# Shaping a minibinder against YacB

The target, YacB from Pseudomonadota (possibly one domain of it): MIELFWTPEAIQDRDDIYDYIEADNPVAALDLDELFEEKAALLVDHPSLGRVGRVAGTCELVAHRSYLLIYDVAGDLVRVLNVVHTSRQWPPVRE

The starting minibinder, 65 residues long: NIEEIIDFIAEKAEKIEDKKIQKHIKRMVKALKEEGIDDPDLFERLIKRIERILERNGLLYLLFQ

Here is the predicted structure of the unmutated complex.
């Protein structure tokens, strides 16, 4: 049985996205956050649903026209690592 | 009633020490007060999200006092 895990960073991404949208539209912020949860839940039954990710060892699921779920699969565990806007650089620039 | 639930959550939010978490909860309390009283679907969805945030941060106990 595959289990779904949200890393602390992925949770932070969700909360940051929620806050950004909620400032203008609380309903839209809820809709999107619930969509992330719904799409990630599909990975329990379909861990290969996403495409091969830009970071080695990861996959990317298009959860929304503007957002990707970055995840990996290790045995019976699916880990959502980040939620990223499609227009942002991924992986991020390191200094 | 709905207003009492909202007031209860608002009171508990003031006790949250992590200011980032507190800010999240207070924004949702504001939405509950302004729109949630007359929109049962929005009310339920906001309450569910508040519970999730509290639970993942070990703060769900605040709702049982």

The site is a helical surface of YacB where acidic residues, including Asp15, Asp19, Glu22 and Asp33, lie alongside the less polar Tyr18, Pro26 and Leu30. The binder faces it with helices 2 and 3. All structures and outcomes here are computed predictions, and binding has not been measured.

Each trial changes the binder and is compared with the reference, the best design so far.

## Helices 2 and 3 and the supporting fold

Problem 1. How does the starting design respond to p.His24Phe + p.Arg56Asn, in helices 2 and 3?

Solution. The pair is expected to hurt. Originally, His24 rests against target Asp15 and hydrogen-bonds to Asp19, while Arg56 touches target Ile11 and forms a salt bridge with Asp15. The variant cannot be placed confidently. Losing polar partners for those acids is a plausible cause, but this trial cannot divide the blame.

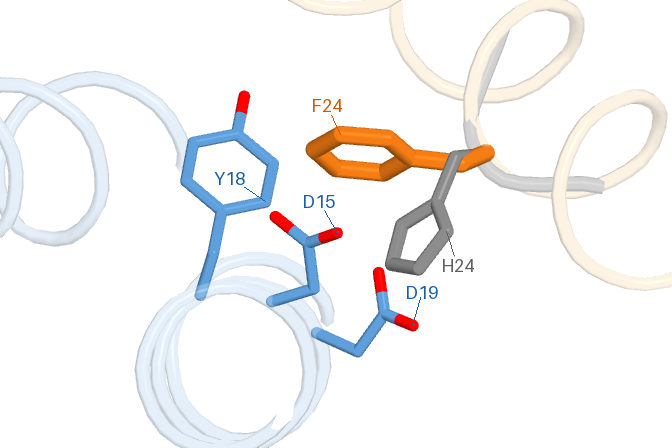
The p.His24Phe change near target Asp15, Tyr18 and Asp19, overlaid on the earlier pose, with the old side chain gray, the new one orange and target residues blue. The close-ups each come from a single predicted structure, whose polar contacts are dashed; the text goes by what most predictions agree on, which may be fewer bonds.

Problem 2. What does p.Arg56Asn do alone?

Solution. It too is inferior by the score, with no reliable binding arrangement. Short, neutral asparagine cannot reproduce the salt bridge to target Asp15 and probably cannot reach Ile11. The starting design remains the reference.

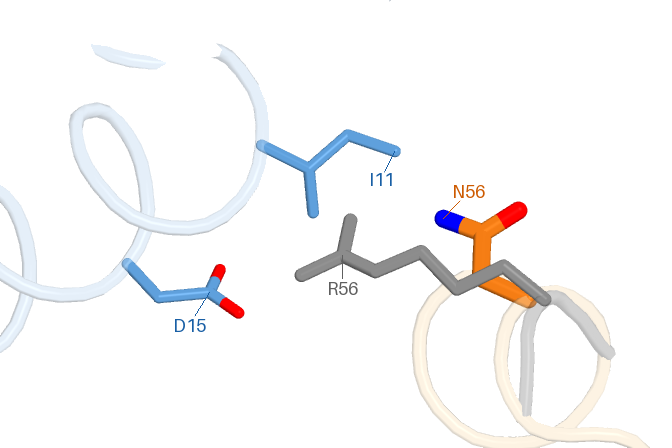
The p.Arg56Asn change overlaid on the earlier pose, with target Ile11 and Asp15.

Problem 3. What follows from p.Lys15Glu + p.Ile53Thr, in helices 1 and 3?

Solution. Together they are expected to help, and both enter the reference. Neither position contacts YacB steadily, before or after. Elsewhere, binder His24 gains a hydrogen bond to target Asp15, binder Lys20 and Glu35 settle against target Gln12 and Pro26 respectively, and Arg56 loses its bridge to target Asp15. The benefit seems indirect and cannot be assigned to either change.

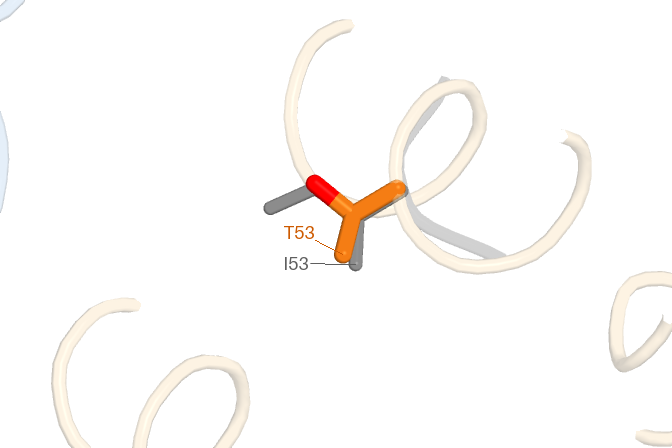
The p.Ile53Thr change, with no target residue near enough to draw.

## The middle of the site and its flanks

Problem 4. How does helix 3 take p.Leu46Val + p.Arg49His?

Solution. The variant is far inferior by the score. In the reference, both residues lie against target Leu30, and Arg49 also touches target Tyr18 and bridges Asp15 and Asp33. Shortening both side chains while largely removing the charge leaves no dependable placement, perhaps because packing and ion pairing suffer together.

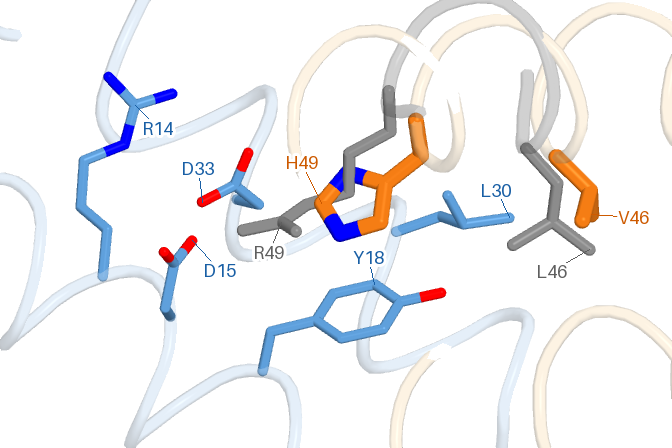
The p.Leu46Val + p.Arg49His changes amid target Asp15, Tyr18, Leu30 and Asp33.

Problem 5. What is the effect of p.Ala31Met in helix 2?

Solution. This change is expected to hurt. Methionine keeps alanine's contact with target Pro26 and also reaches Glu22. However, binder His24 stops packing against target Asp19, and binder Glu35 leaves target Pro26. The extra bulk may gain its contact at its neighbors' expense.

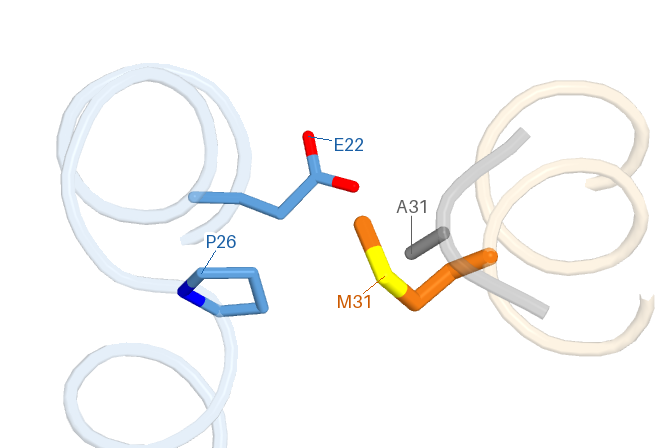
The p.Ala31Met change beside target Glu22 and Pro26.

Problem 6. How does the charge reversal p.Arg56Glu fare?

Solution. By the score, it is inferior. Arg56 in this reference bridges to target Glu37, although it lies near the positive target Arg14. Glutamate retains the contact with target Ile11 but gives up the bridge and approaches target Asp15. Repulsion there may outweigh a new bridge between binder Arg52 and target Asp33.

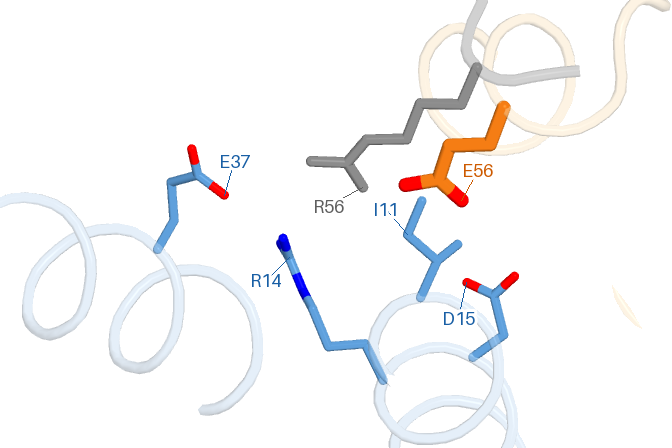
The p.Arg56Glu change with target Ile11, Arg14, Asp15 and Glu37.

Problem 7. What happens when p.Leu46Phe adds a ring to helix 3?

Solution. The result is about even, so leucine stays. Phenylalanine touches target Leu30, as leucine does, and extends to Pro26, while binder Lys20 loses its packing against target Gln12. A larger hydrophobic group apparently fits without offering a net advantage.

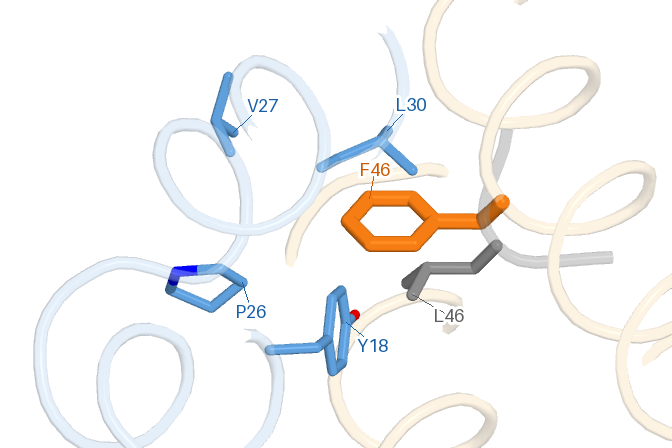
The p.Leu46Phe change among target Tyr18, Pro26, Val27 and Leu30.

## Around target Tyr18 and its acidic neighbors

Problem 8. What comes of p.His24Arg + p.Met28Glu in helix 2?

Solution. The combination is expected to hurt. Arg24 forms a salt bridge with target Asp19 but lacks histidine's contacts with target Asp15 and Tyr18. Glu28 still meets target Tyr18, as methionine does, but brings negative charge near target Glu22. Either change could be responsible.

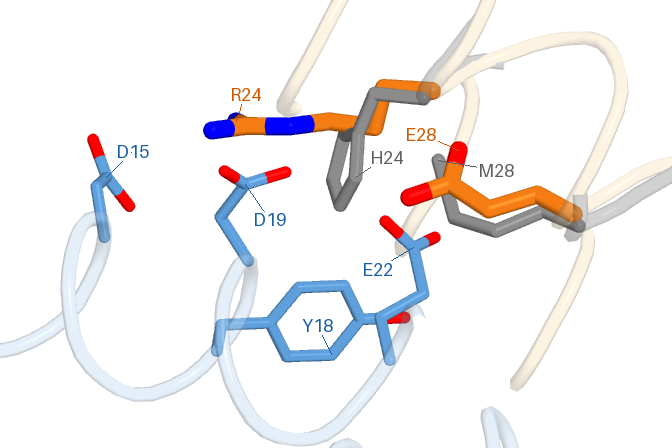
The p.His24Arg + p.Met28Glu changes with target Asp15, Tyr18, Asp19 and Glu22, the old binder overlaid on the new pose.

Problem 9. How does p.Met28Trp compare with the reference?

Solution. It is inferior by a wide margin on the score. Flexible methionine lies against target Tyr18, whereas the tryptophan variant has no convincing position on YacB. Its large, rigid rings probably demand too much room.

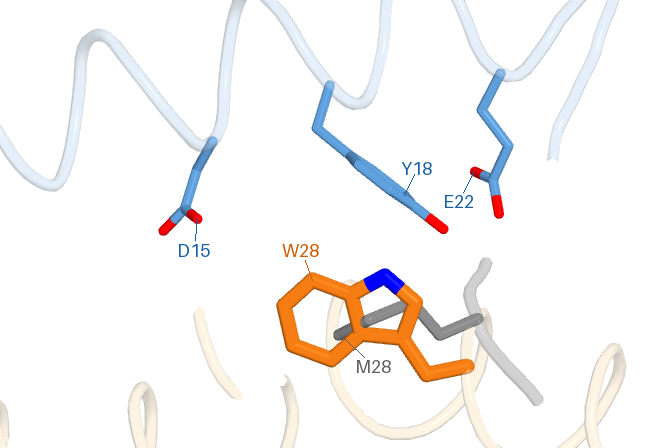
The p.Met28Trp change near target Asp15, Tyr18 and Glu22.

Problem 10. What does p.Arg49Trp do in helix 3?

Solution. It is expected to hurt greatly, and the modelled complex becomes uncertain. Tryptophan could in principle cover target Tyr18 and Leu30, but cannot replace arginine's bridges to target Asp15 and Asp33. With Leu46 untouched this time, the result suggests that position 49 itself needs a slender, positive side chain.

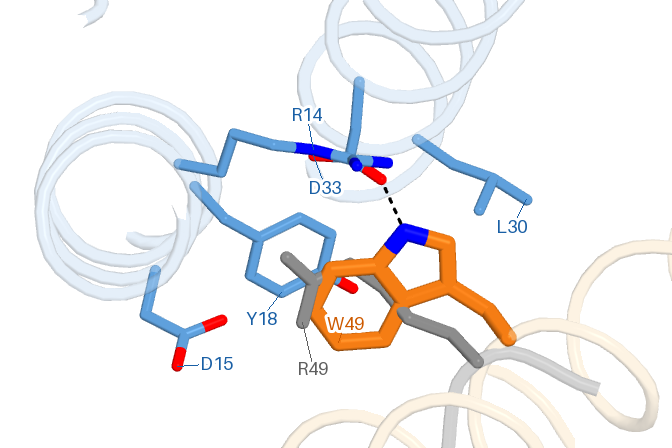
The p.Arg49Trp change amid target Asp15, Tyr18, Leu30 and Asp33.

Problem 11. Where does p.Arg27His, in helix 2, leave the design?

Solution. It is roughly level by the score, and arginine is retained. Arg27 bridges target Asp19 and Glu22 and hydrogen-bonds to the Asp19 backbone, while histidine merely leans on Asp19. Those polar links may add little overall, as often happens where water competes for charged groups.

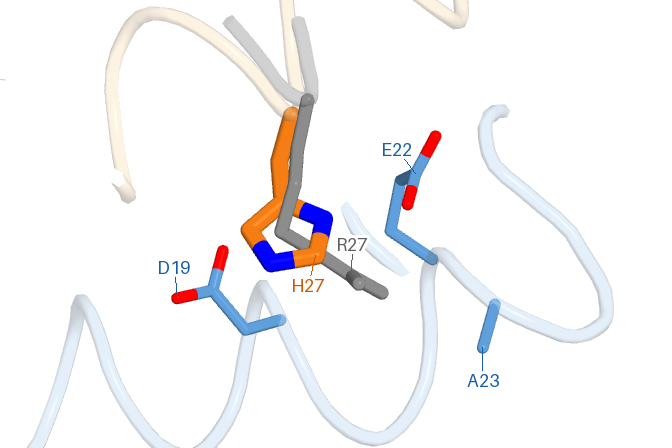
The p.Arg27His change beside target Asp19, Glu22 and Ala23.

Problem 12. What results from shortening a helix 2 side chain with p.His24Ser?

Solution. This is expected to help, and it joins the reference. Histidine's contacts with target Asp15, Tyr18 and Asp19 give way to a serine hydrogen bond with target Glu22, and the binder shifts. Its Arg27 now reaches target Ala23 and the Glu22 backbone, and its Arg45 lies against target Glu34. Binder Lys20 and Met28 lose their packing against target Gln12 and Tyr18, respectively. A small polar residue may allow a better overall seating.

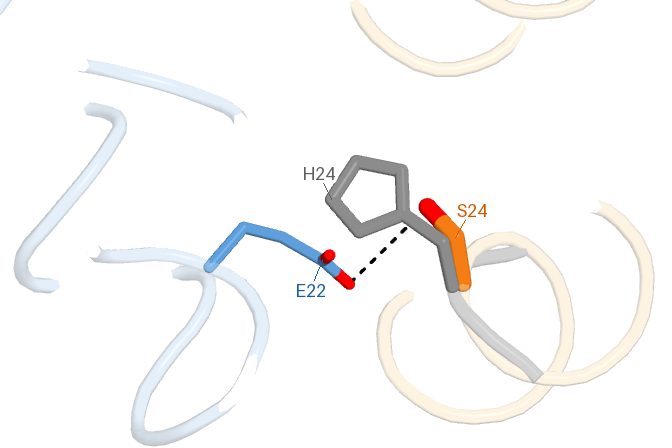
The p.His24Ser change with target Glu22, the old binder overlaid on the new pose.

Problem 13. How does p.Ser24Val fare at the same position?

Solution. The score puts valine far below serine. It touches target Glu22 but has no hydroxyl to donate a hydrogen bond. A branched, nonpolar group against a carboxylate probably displaces water without compensation.

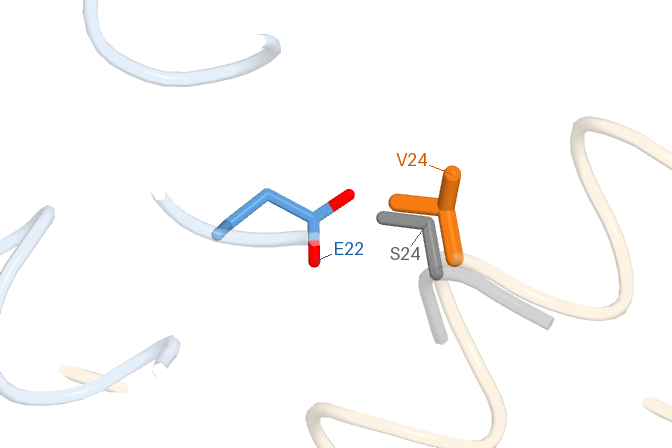
The p.Ser24Val change next to target Glu22.

## Helix 3 and the adjoining face of helix 2

Problem 14. What is the outcome of p.Arg56Pro?

Solution. Proline is expected to hurt badly. Arg56 now bridges target Asp15 and Asp19, whereas proline only touches target Ile11. The binder moves, breaking the hydrogen bonds from its Ser24 and Arg27 to target Glu22. Besides removing charge, proline may distort helix 3, since it lacks a backbone amide hydrogen.

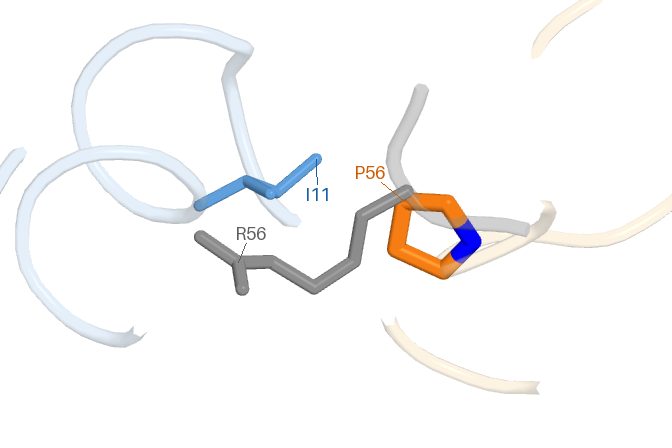
The p.Arg56Pro change with target Ile11, the old binder overlaid on the new pose.

Problem 15. How does helix 2 respond to p.Met28Leu?

Solution. The variant is superior by the score and becomes the reference. Both side chains only graze target Tyr18, Glu22 and Pro26, and binder Arg49 loses its bridge to target Asp15. The contacts do not explain the gain.

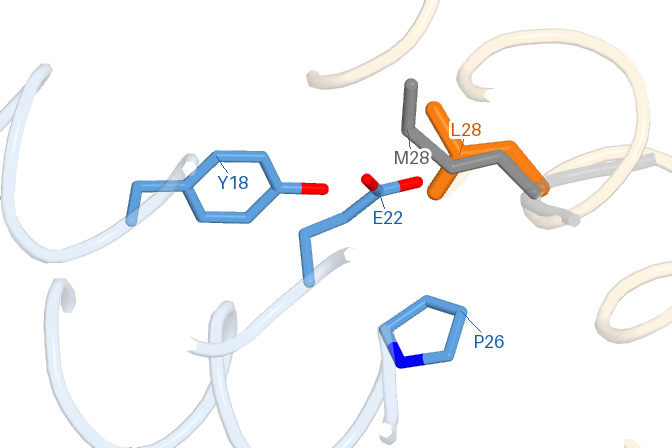
The p.Met28Leu change near target Tyr18, Glu22 and Pro26.

Problem 16. What does p.Arg56Asn do in the present reference?

Solution. Here it is far inferior by the score. Arginine's bridges to target Asp15 and Asp19 vanish, and asparagine finds no lasting contact. Binder Arg52 gains a bridge to target Asp33 but also nears the like-charged target Arg14. Every replacement at position 56 points to a need for reach and positive charge.

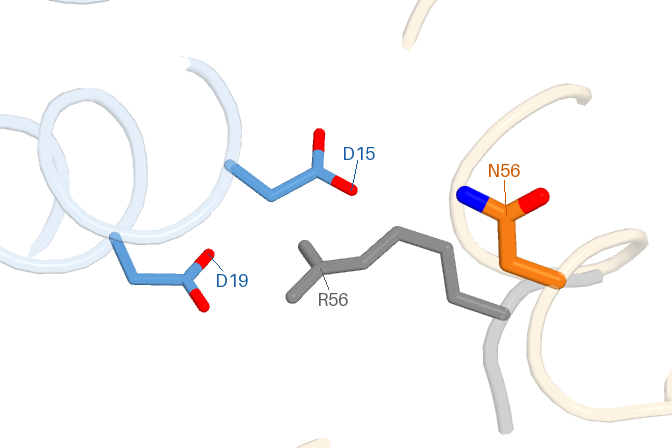
The p.Arg56Asn change with target Asp15 and Asp19.

Problem 17. What follows from p.Arg52Tyr in helix 3?

Solution. Tyrosine is expected to help and is kept. It exchanges arginine's salt bridge with target Asp15 for a hydrogen bond and packing against that same residue, while binder Arg49 regains contact with target Leu30. With binder Arg56 already pairing with that aspartate, a neutral donor may serve better than another positive charge.

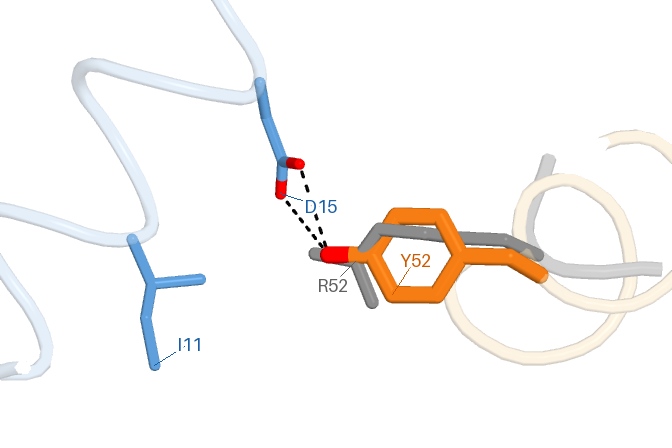
The p.Arg52Tyr change beside target Ile11 and Asp15.

## The whole interface

The best design carries p.Lys15Glu + p.His24Ser + p.Met28Leu + p.Arg52Tyr + p.Ile53Thr. It is far superior to the start by the score, and its interface is predicted with confidence.

Its sequence: NIEEIIDFIAEKAEEIEDKKIQKSIKRLVKALKEEGIDDPDLFERLIKRIEYTLERNGLLYLLFQ

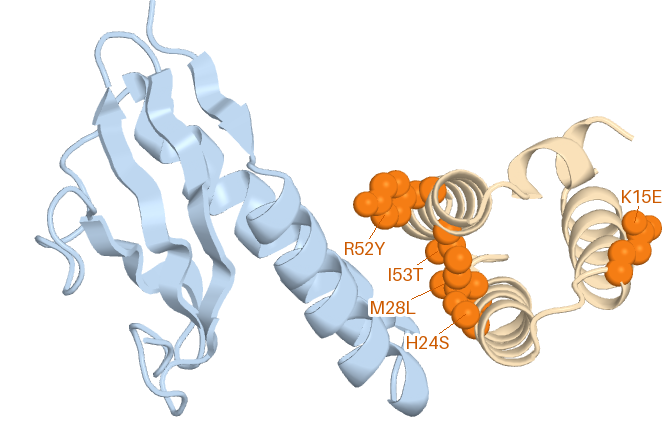
The final complex, with YacB pale blue, the binder pale orange and side chains that differ from the start as orange spheres.

The predictions favor a binder whose helix 3 offers long, positive side chains to YacB's acids. Arg49 pairs with target Asp33 while covering Tyr18 and Leu30, and Arg56 pairs with target Asp15 and Asp19. Between them, position 52 does better with tyrosine than arginine. At position 46, leucine or phenylalanine suits target Leu30. Binder Arg45 bridges target Asp31 and Glu34, and binder Leu42 meets target Val27, though no trial tests either.

On helix 2, the predictions favor a small hydrogen-bond donor, serine, at position 24 opposite target Glu22, and a moderately sized hydrophobic residue, leucine, at 28. Arg27 also engages target Glu22, although histidine does about as well in the earlier pose. The predictions argue against replacing Arg49 or Arg56, and against valine at 24, tryptophan at 28, methionine at 31 or acidic side chains close to the target's own acids.